# Side-chain swaps in a nanobody designed against a DUF1491 protein

The target is a DUF1491 domain-containing protein from Alphaproteobacteria, possibly a single domain of it. The site comprises a strand, the loop after it, and nearby strand and helix surfaces.

Target sequence: MLHELKTEIWVGALIARAQIAGASAYVVKKGDLDVGSVIVKTASLNCPAELLVPSRNMSGDVIFVRFEPNQRLDGSVERSREFAIDQYIQKRIAQDRDLWVVEIEDKHGRNFLIEPVE

Starting nanobody sequence: QVQLQESGGGLVQAGGSLRLSCAASGNIFKDYALGWYRQAPGKEREFVAAIDVGGRINYADSVKGRFTISRDNAKNTVYLQMNSLKPEDTAVYYCASLLGLYWGQGTQVTVSS

Computed backbone of the complex, before any changes:
Amino acid sequence: MLHELKTEIWVGALIARAQIAGASAYVVKKGDLDVGSVIVKTASLNCPAELLVPSRNMSGDVIFVRFEPNQRLDGSVERSREFAIDQYIQKRIAQDRDLWVVEIEDKHGRNFLIEPVE
Amino acid sequence: QVQLQESGGGLVQAGGSLRLSCAASGNIFKDYALGWYRQAPGKEREFVAAIDVGGRINYADSVKGRFTISRDNAKNTVYLQMNSLKPEDTAVYYCASLLGLYWGQGTQVTVSS
């Protein structure tokens, strides 16, 4: 949960920062307006897809971490990185009705988060 | 149970117009960005346009300026207005949620020269 803002407001601010910078940003899946968690996907033709997932540091402050898709354990080749990210997002949506999913498309791969990304 | 249902496809001459509709169940319409994908014979399915719950819009470059996506919250319906149609727009058009969780059955659009 993002600490001091209702989630809807936090998401709106993220999207506004992206749009002001000339990126495309939109809500793929709306979650709970007040307390929903948010995951952020970035994708563009020039940059590999990434997924940013909220976490907390040792001090309890909100951060985001990069999700790393796993190779299949049986050694088979995964599809593209973006496909693996999209499958993970679908799983998260099925597990958490309150989840927000935001997608940002920026030619420089920026995520526009103000929280630390580690 | 049908969660996304397309209508409005058909045959049209090049330069013509067609409007597709996608009626969505209320739970999908309220929470998901919805859009249109198309698949021509022998080609991979490709993104056309999407609109999120707040009305934010994205278009594929190949349709910018010719196609317009919109939503009607009272009818739980998303529309694709297709103008200046070209034979290369011929495809089955699918309504879908982004990320592919929900798909309609598709509606054929054929543009003759």

All structures and outcomes here come from computation, not measurement. Numbering is sequential along each chain, not by an antibody scheme. Every swap is in the binder, and each design is built on and compared with the baseline, the best design so far.

Initially, binder D31 and A33 in CDR1 form backbone hydrogen bonds with target K30 and V28, respectively. CDR2 gathers around target Y26, while CDR3 reaches from target V28 to a helix bearing Q90 and I93.

## Design 1

CDR3 changes G to Q at position 100 and L to P at position 101. The glycine grazes target Q90, and the leucine rests on Q90 and I93. The pair is predicted to destabilize the complex greatly. Binder Q100 reaches target I93, but P101 makes no lasting contact. Proline probably cannot replace leucine's packing, and both swaps may restrict the loop.

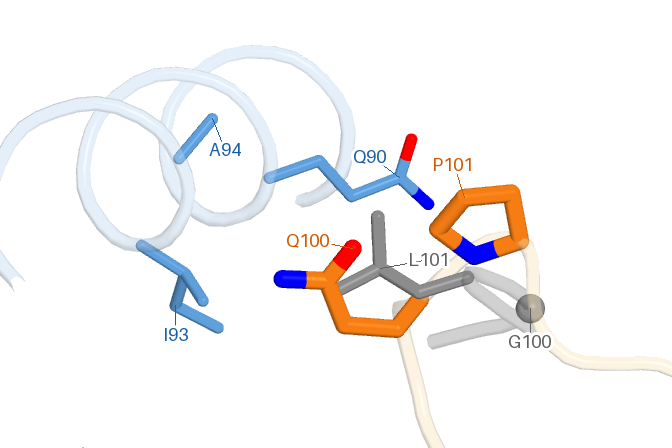
G to Q at position 100 and L to P at position 101 near target Q90 and I93, with old side chains gray, new ones orange and target residues blue. Dashes in these pictures mark polar contacts in a single prediction; the description keeps to bonds found in a majority of the models.

## Design 2

CDR2 takes D to M at position 52 and N to V at position 58. Both originals touch target Y26; the aspartate also contacts V27 and hydrogen-bonds to its backbone, while the asparagine hydrogen-bonds to E105. The calculation strongly disfavors this design. No reliable binding geometry emerges, plausibly because neither hydrophobic replacement can supply those bonds.

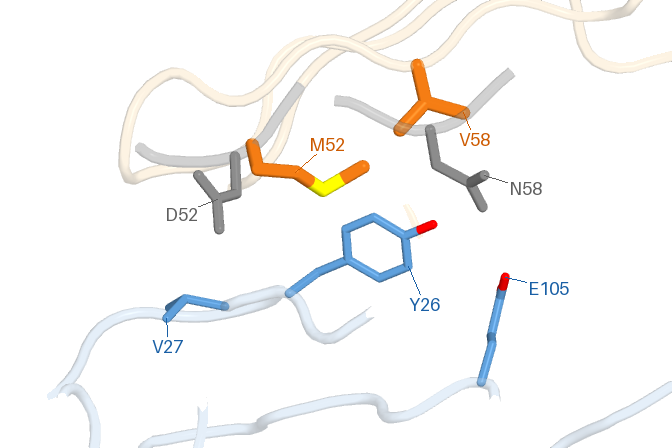
D to M at position 52 and N to V at position 58, with target Y26, V27 and E105.

## Design 3

The same partners of target V27 and E105 change D to L at position 52 and N to K at position 58. Binding is predicted to diminish sharply. Placement on the target is uncertain. Lysine should suit a neighboring glutamate, so suspicion falls on leucine's inability to hydrogen-bond.

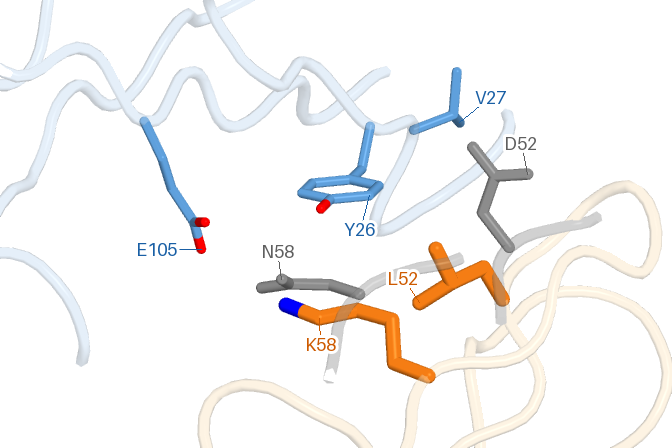
D to L at position 52 and N to K at position 58, beside target Y26, V27 and E105.

## Design 4

R to Y at position 56 replaces a CDR2 arginine lying against target I15 and Y26, and N to A at position 58 replaces the partner of E105. This design underperforms badly in silico. Its orientation is unresolved; losing either arginine's flexible reach or asparagine's hydrogen bond could be responsible.

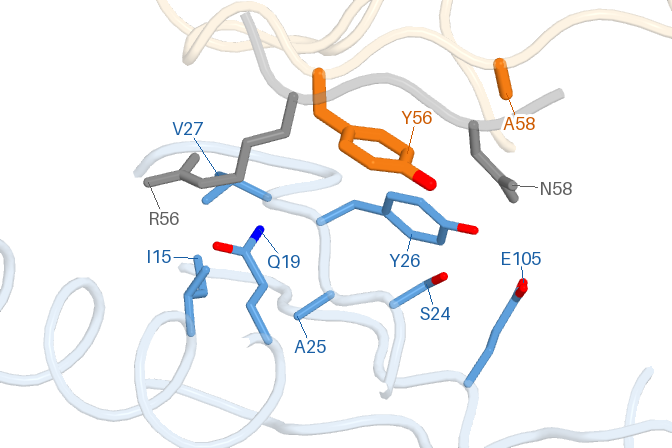
R to Y at position 56 and N to A at position 58, near target I15, Y26 and E105.

## Design 5

Y to S at position 32, where a CDR1 ring leans on target K29, accompanies N to A at position 58, beside Y26 and E105. The combination is computed to be highly unfavorable. Without a dependable model of the complex, one can only infer that the smaller residues give up too much contact.

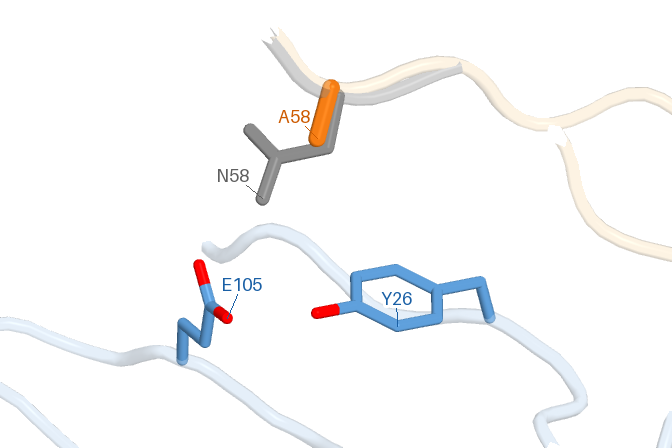
N to A at position 58, overlaid on the earlier pose with target Y26 and E105.

## Design 6

The swaps are Y to F at position 32, against target K29, and L to N at position 99, in CDR3. The leucine touches target V28, D86 and I89, and its backbone hydrogen-bonds to Q90. A large destabilization is predicted. No convincing docking results, leaving unclear whether the missing hydroxyl or the new amide is to blame.

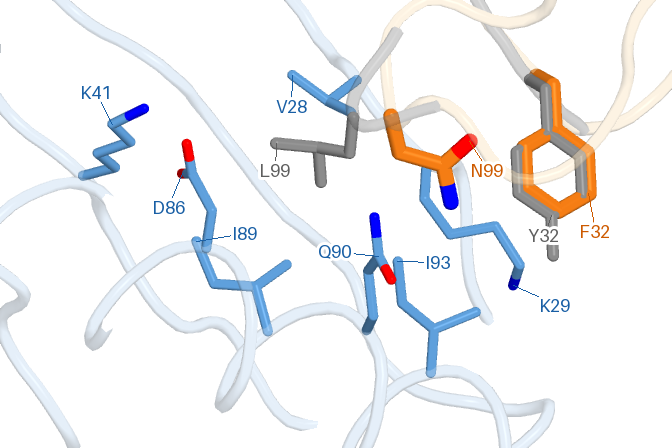
Y to F at position 32 and L to N at position 99, with target V28, K29 and Q90.

## Design 7

I to T at position 57 alters a CDR2 residue without persistent target contact, and L to I at position 101 alters the one on target Q90 and I93. The calculation favors the pair, which becomes the baseline. Binder I101 keeps both partners and T57 gains none. Isoleucine may fit the helix better, but the contacts do not explain the gain.

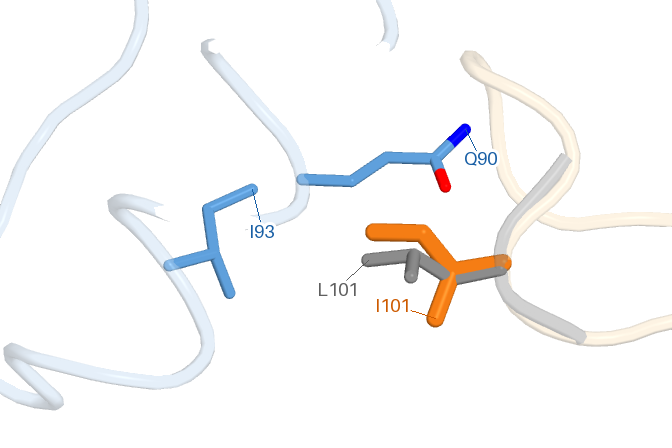
L to I at position 101, against target Q90 and I93.

## Design 8

D to N at position 52 and N to S at position 58 change the hydrogen-bond partners of target V27 and E105. Predicted binding falls steeply. The binder finds no well-defined placement. Polarity alone seems insufficient: aspartate's charge may matter, or serine may be too short.

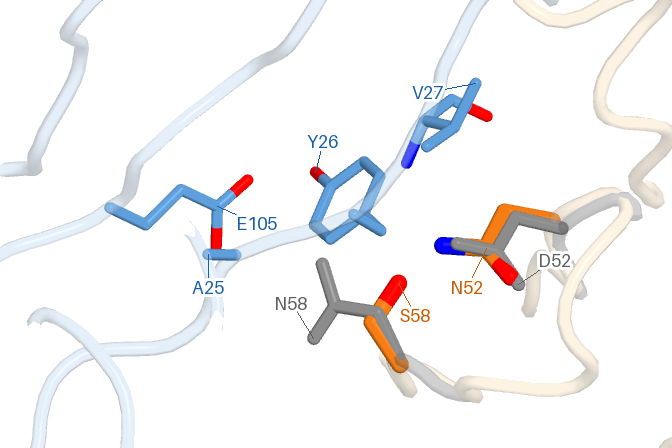
D to N at position 52 and N to S at position 58, overlaid on the earlier pose with target Y26, V27 and E105.

## Design 9

CDR2 changes V to I at position 53, which touches target K30, and N to R at position 58, which meets Y26 and E105. These swaps are predicted to stabilize the complex and are carried forward. Binder I53 adds contact with target V27, and R58 stays on Y26 while forming salt bridges with E103 and E105. Binder D31 also gains a salt bridge to target K30. Fuller packing and complementary charge may both contribute.

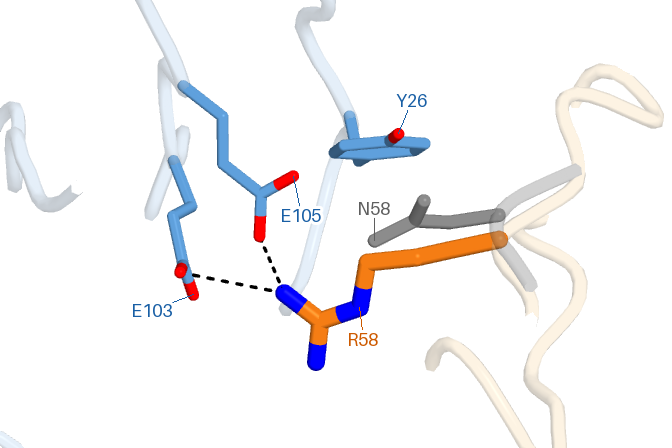
N to R at position 58, with target Y26, E103 and E105.

## Design 10

D to G at position 31 replaces a residue that touches target K29 and salt-bridges to K30. D to Y at position 52 replaces the partner of the target V27 backbone. The design is heavily disfavored by the calculation. Binder G31 keeps only its backbone bond, and Y52 contacts target Y26 and V28 without bonding to V27. Binder R56 loses target I15, and binder L98 loses V28, suggesting that the bulky ring disturbs the fit.

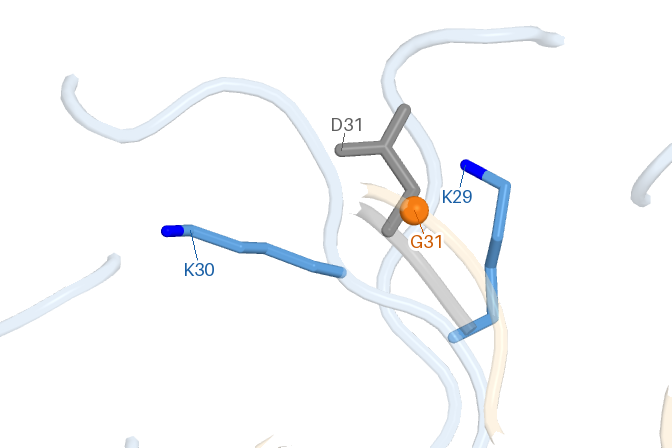
D to G at position 31, beside target K29 and K30.

## Design 11

Two arginines flanking target Y26 change: R to Y at position 56, which also touches I15, and R to S at position 58, which pairs with E103 and E105. In silico, the result underperforms by a wide margin. Binder Y56 keeps target Y26 and hydrogen-bonds to S24, but leaves I15, while S58 disengages. The new bond apparently cannot repay the lost packing and salt bridges.

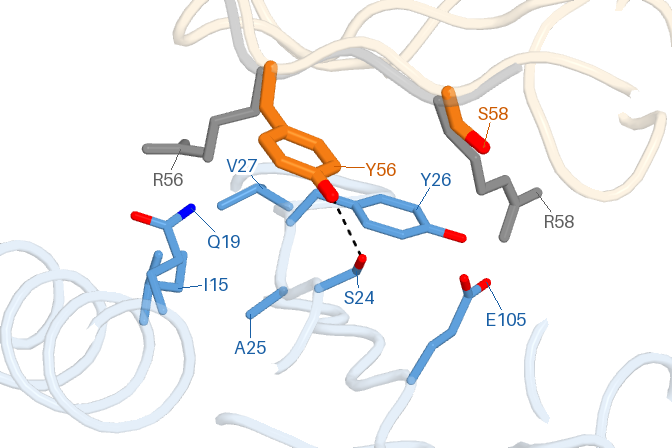
R to Y at position 56 and R to S at position 58, near target S24, Y26 and E105.

## Design 12

D to N at position 31, beside target K29 and K30, joins R to K at position 56, on I15 and Y26. The pair is computed to be very unfavorable. Binder N31 retains just the backbone bond, K56 trades target I15 for S24, and D52 loses packing with target V27. Charge may matter at position 31, and more than charge at 56.

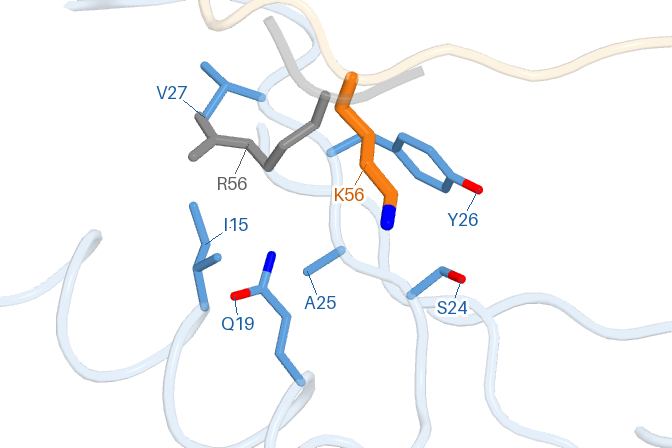
R to K at position 56, with target I15, S24 and Y26.

## Design 13

CDR1 takes D to E at position 31 and Y to R at position 32; both originals touch target K29, and the aspartate pairs with K30. The swaps are predicted to diminish binding substantially. Binder E31 keeps its backbone bond but salt-bridges to target R97 instead. Binder R32 remains against target K29, and L98 loses target V28. The longer acid may be misdirected, and arginine beside lysine may be repelled.

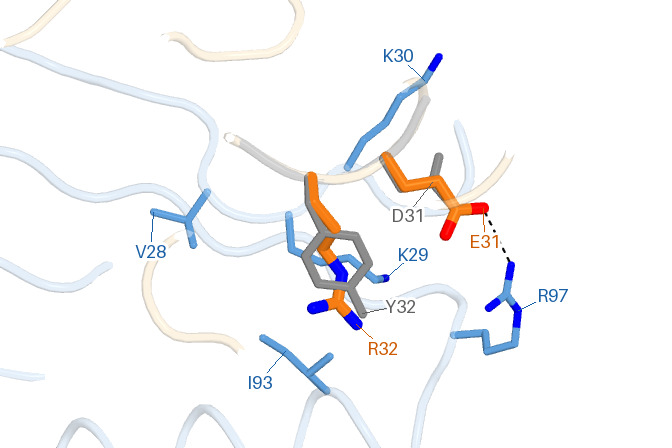
D to E at position 31 and Y to R at position 32, with target K29, K30 and R97.

## Design 14

D to S at position 31 and D to T at position 52 replace the aspartates that engage target K30 and V27. The complex is predicted to be far less stable. Its arrangement is uncertain, possibly because hydroxyl groups substitute poorly for these carboxylates.

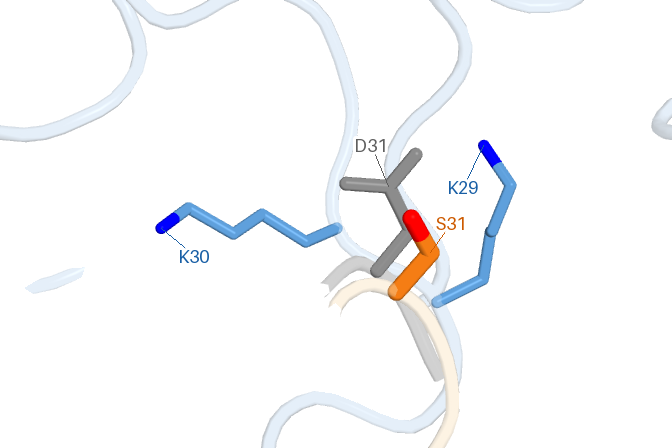
D to S at position 31, near target K29 and K30.

## Design 15

Here D to F at position 31, facing target K29 and K30, comes with R to M at position 56, facing I15 and Y26. The calculation disfavors them strongly. Binder F31 keeps the backbone bond and lies against target K30, M56 touches only Y26, and D52 loses its packing on target V27. Hydrophobic contact apparently cannot make up for the missing salt bridge and I15 contact.

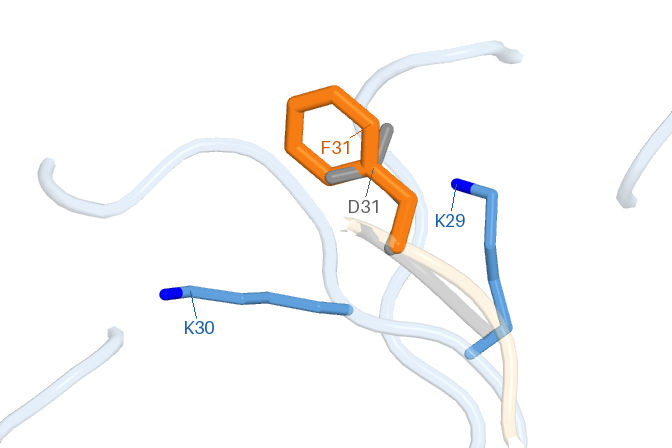
D to F at position 31, beside target K29 and K30.

## Design 16

The same contacts with target K29, K30, I15 and Y26 are probed by D to G at position 31 and R to S at position 56. This design greatly underperforms in silico. Binder G31 holds only the backbone bond, and S56 merely brushes target Q19, A25 and Y26, probably being too short to pack.

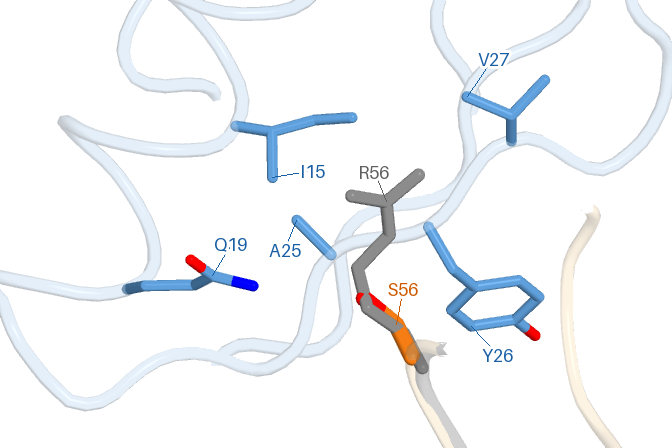
R to S at position 56, with target I15, Q19 and Y26.

## Design 17

K to R at position 30 alters a CDR1 residue that skims the target's own K30. L to A at position 99 shortens the side chain on target V28, D86 and I89. Predicted binding is essentially unchanged, and the baseline stays. Binder R30 remains peripheral, and A99 keeps only its backbone bond to target Q90. The binder's D31 salt bridge and L98 contact with target V28 also disappear, so these contacts and the leucine's bulk seem dispensable here.

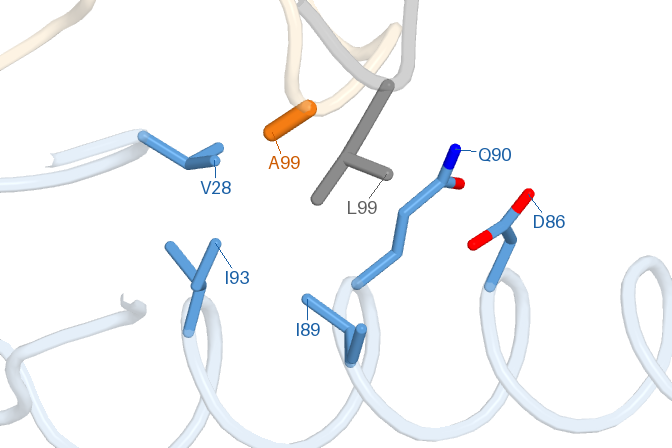
L to A at position 99, near target V28, I89 and Q90.

## Design 18

G to D at position 55, in CDR2 and clear of the target, accompanies L to T at position 99, on target V28, D86, I89 and Q90. The pair is predicted to boost binding and becomes the baseline. Binder D55 makes no stable contact. Binder T99 keeps the backbone bond to target Q90 and exchanges the leucine's packing for I93, while binder D52 and L98 lose packing with target V27 and V28, respectively. A compact branched residue may suit the helix, though an indirect effect of D55 is possible.

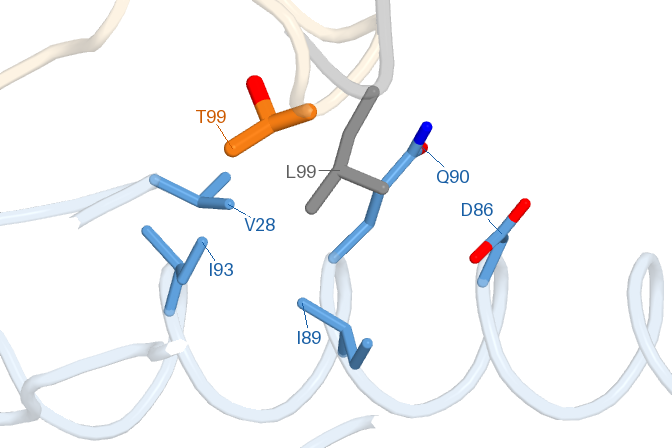
L to T at position 99, with target V28, Q90 and I93.

## Design 19

The swaps are T to V at position 57, which now grazes target Y26, and R to K at position 58, which rests on Y26 and at this stage pairs only with E103. The calculation finds little difference, so the baseline is retained. Binder V57 stays marginal, while K58 keeps target Y26 and bridges both E103 and E105. Either long cation appears to serve.

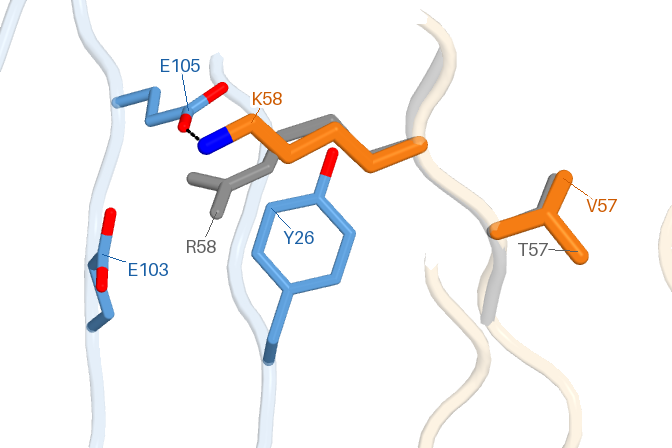
T to V at position 57 and R to K at position 58, with target Y26, E103 and E105.

## What the predictions favor

Design 18 is the best overall and far outperforms the starting nanobody in silico, with a confidently modelled interface. It carries the swaps from designs 7, 9 and 18.

Final sequence: QVQLQESGGGLVQAGGSLRLSCAASGNIFKDYALGWYRQAPGKEREFVAAIDIGDRTRYADSVKGRFTISRDNAKNTVYLQMNSLKPEDTAVYYCASLTGIYWGQGTQVTVSS

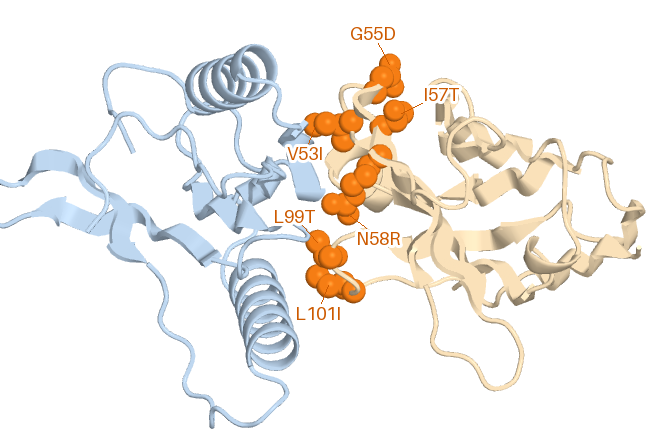
The final complex, with the target pale blue, the binder pale orange and side chains differing from the start as orange spheres.

Because all swaps came in pairs, individual preferences are inferred. The predictions favor backbone pairing of binder D31 and A33 with target K30 and V28, with aspartate at 31 facing the lysine and Y32 resting on target K29. In CDR2, they favor D52 bonding to the target V27 backbone, hydrophobic I53 against target V27 and K30, and R56 spanning target I15 and Y26. Position 58 suits arginine or lysine, which can lie along target Y26 and reach E103 or E105. In CDR3, compact T99 keeps a backbone bond to target Q90 and joins hydrophobic I101 on target I93.

The calculations argue against replacing binder D31, Y32, D52 or R56, since every design that does so fares much worse. They likewise discourage small neutral residues at 58, asparagine at 99 together with phenylalanine at 32, and proline at 101 together with glutamine at 100.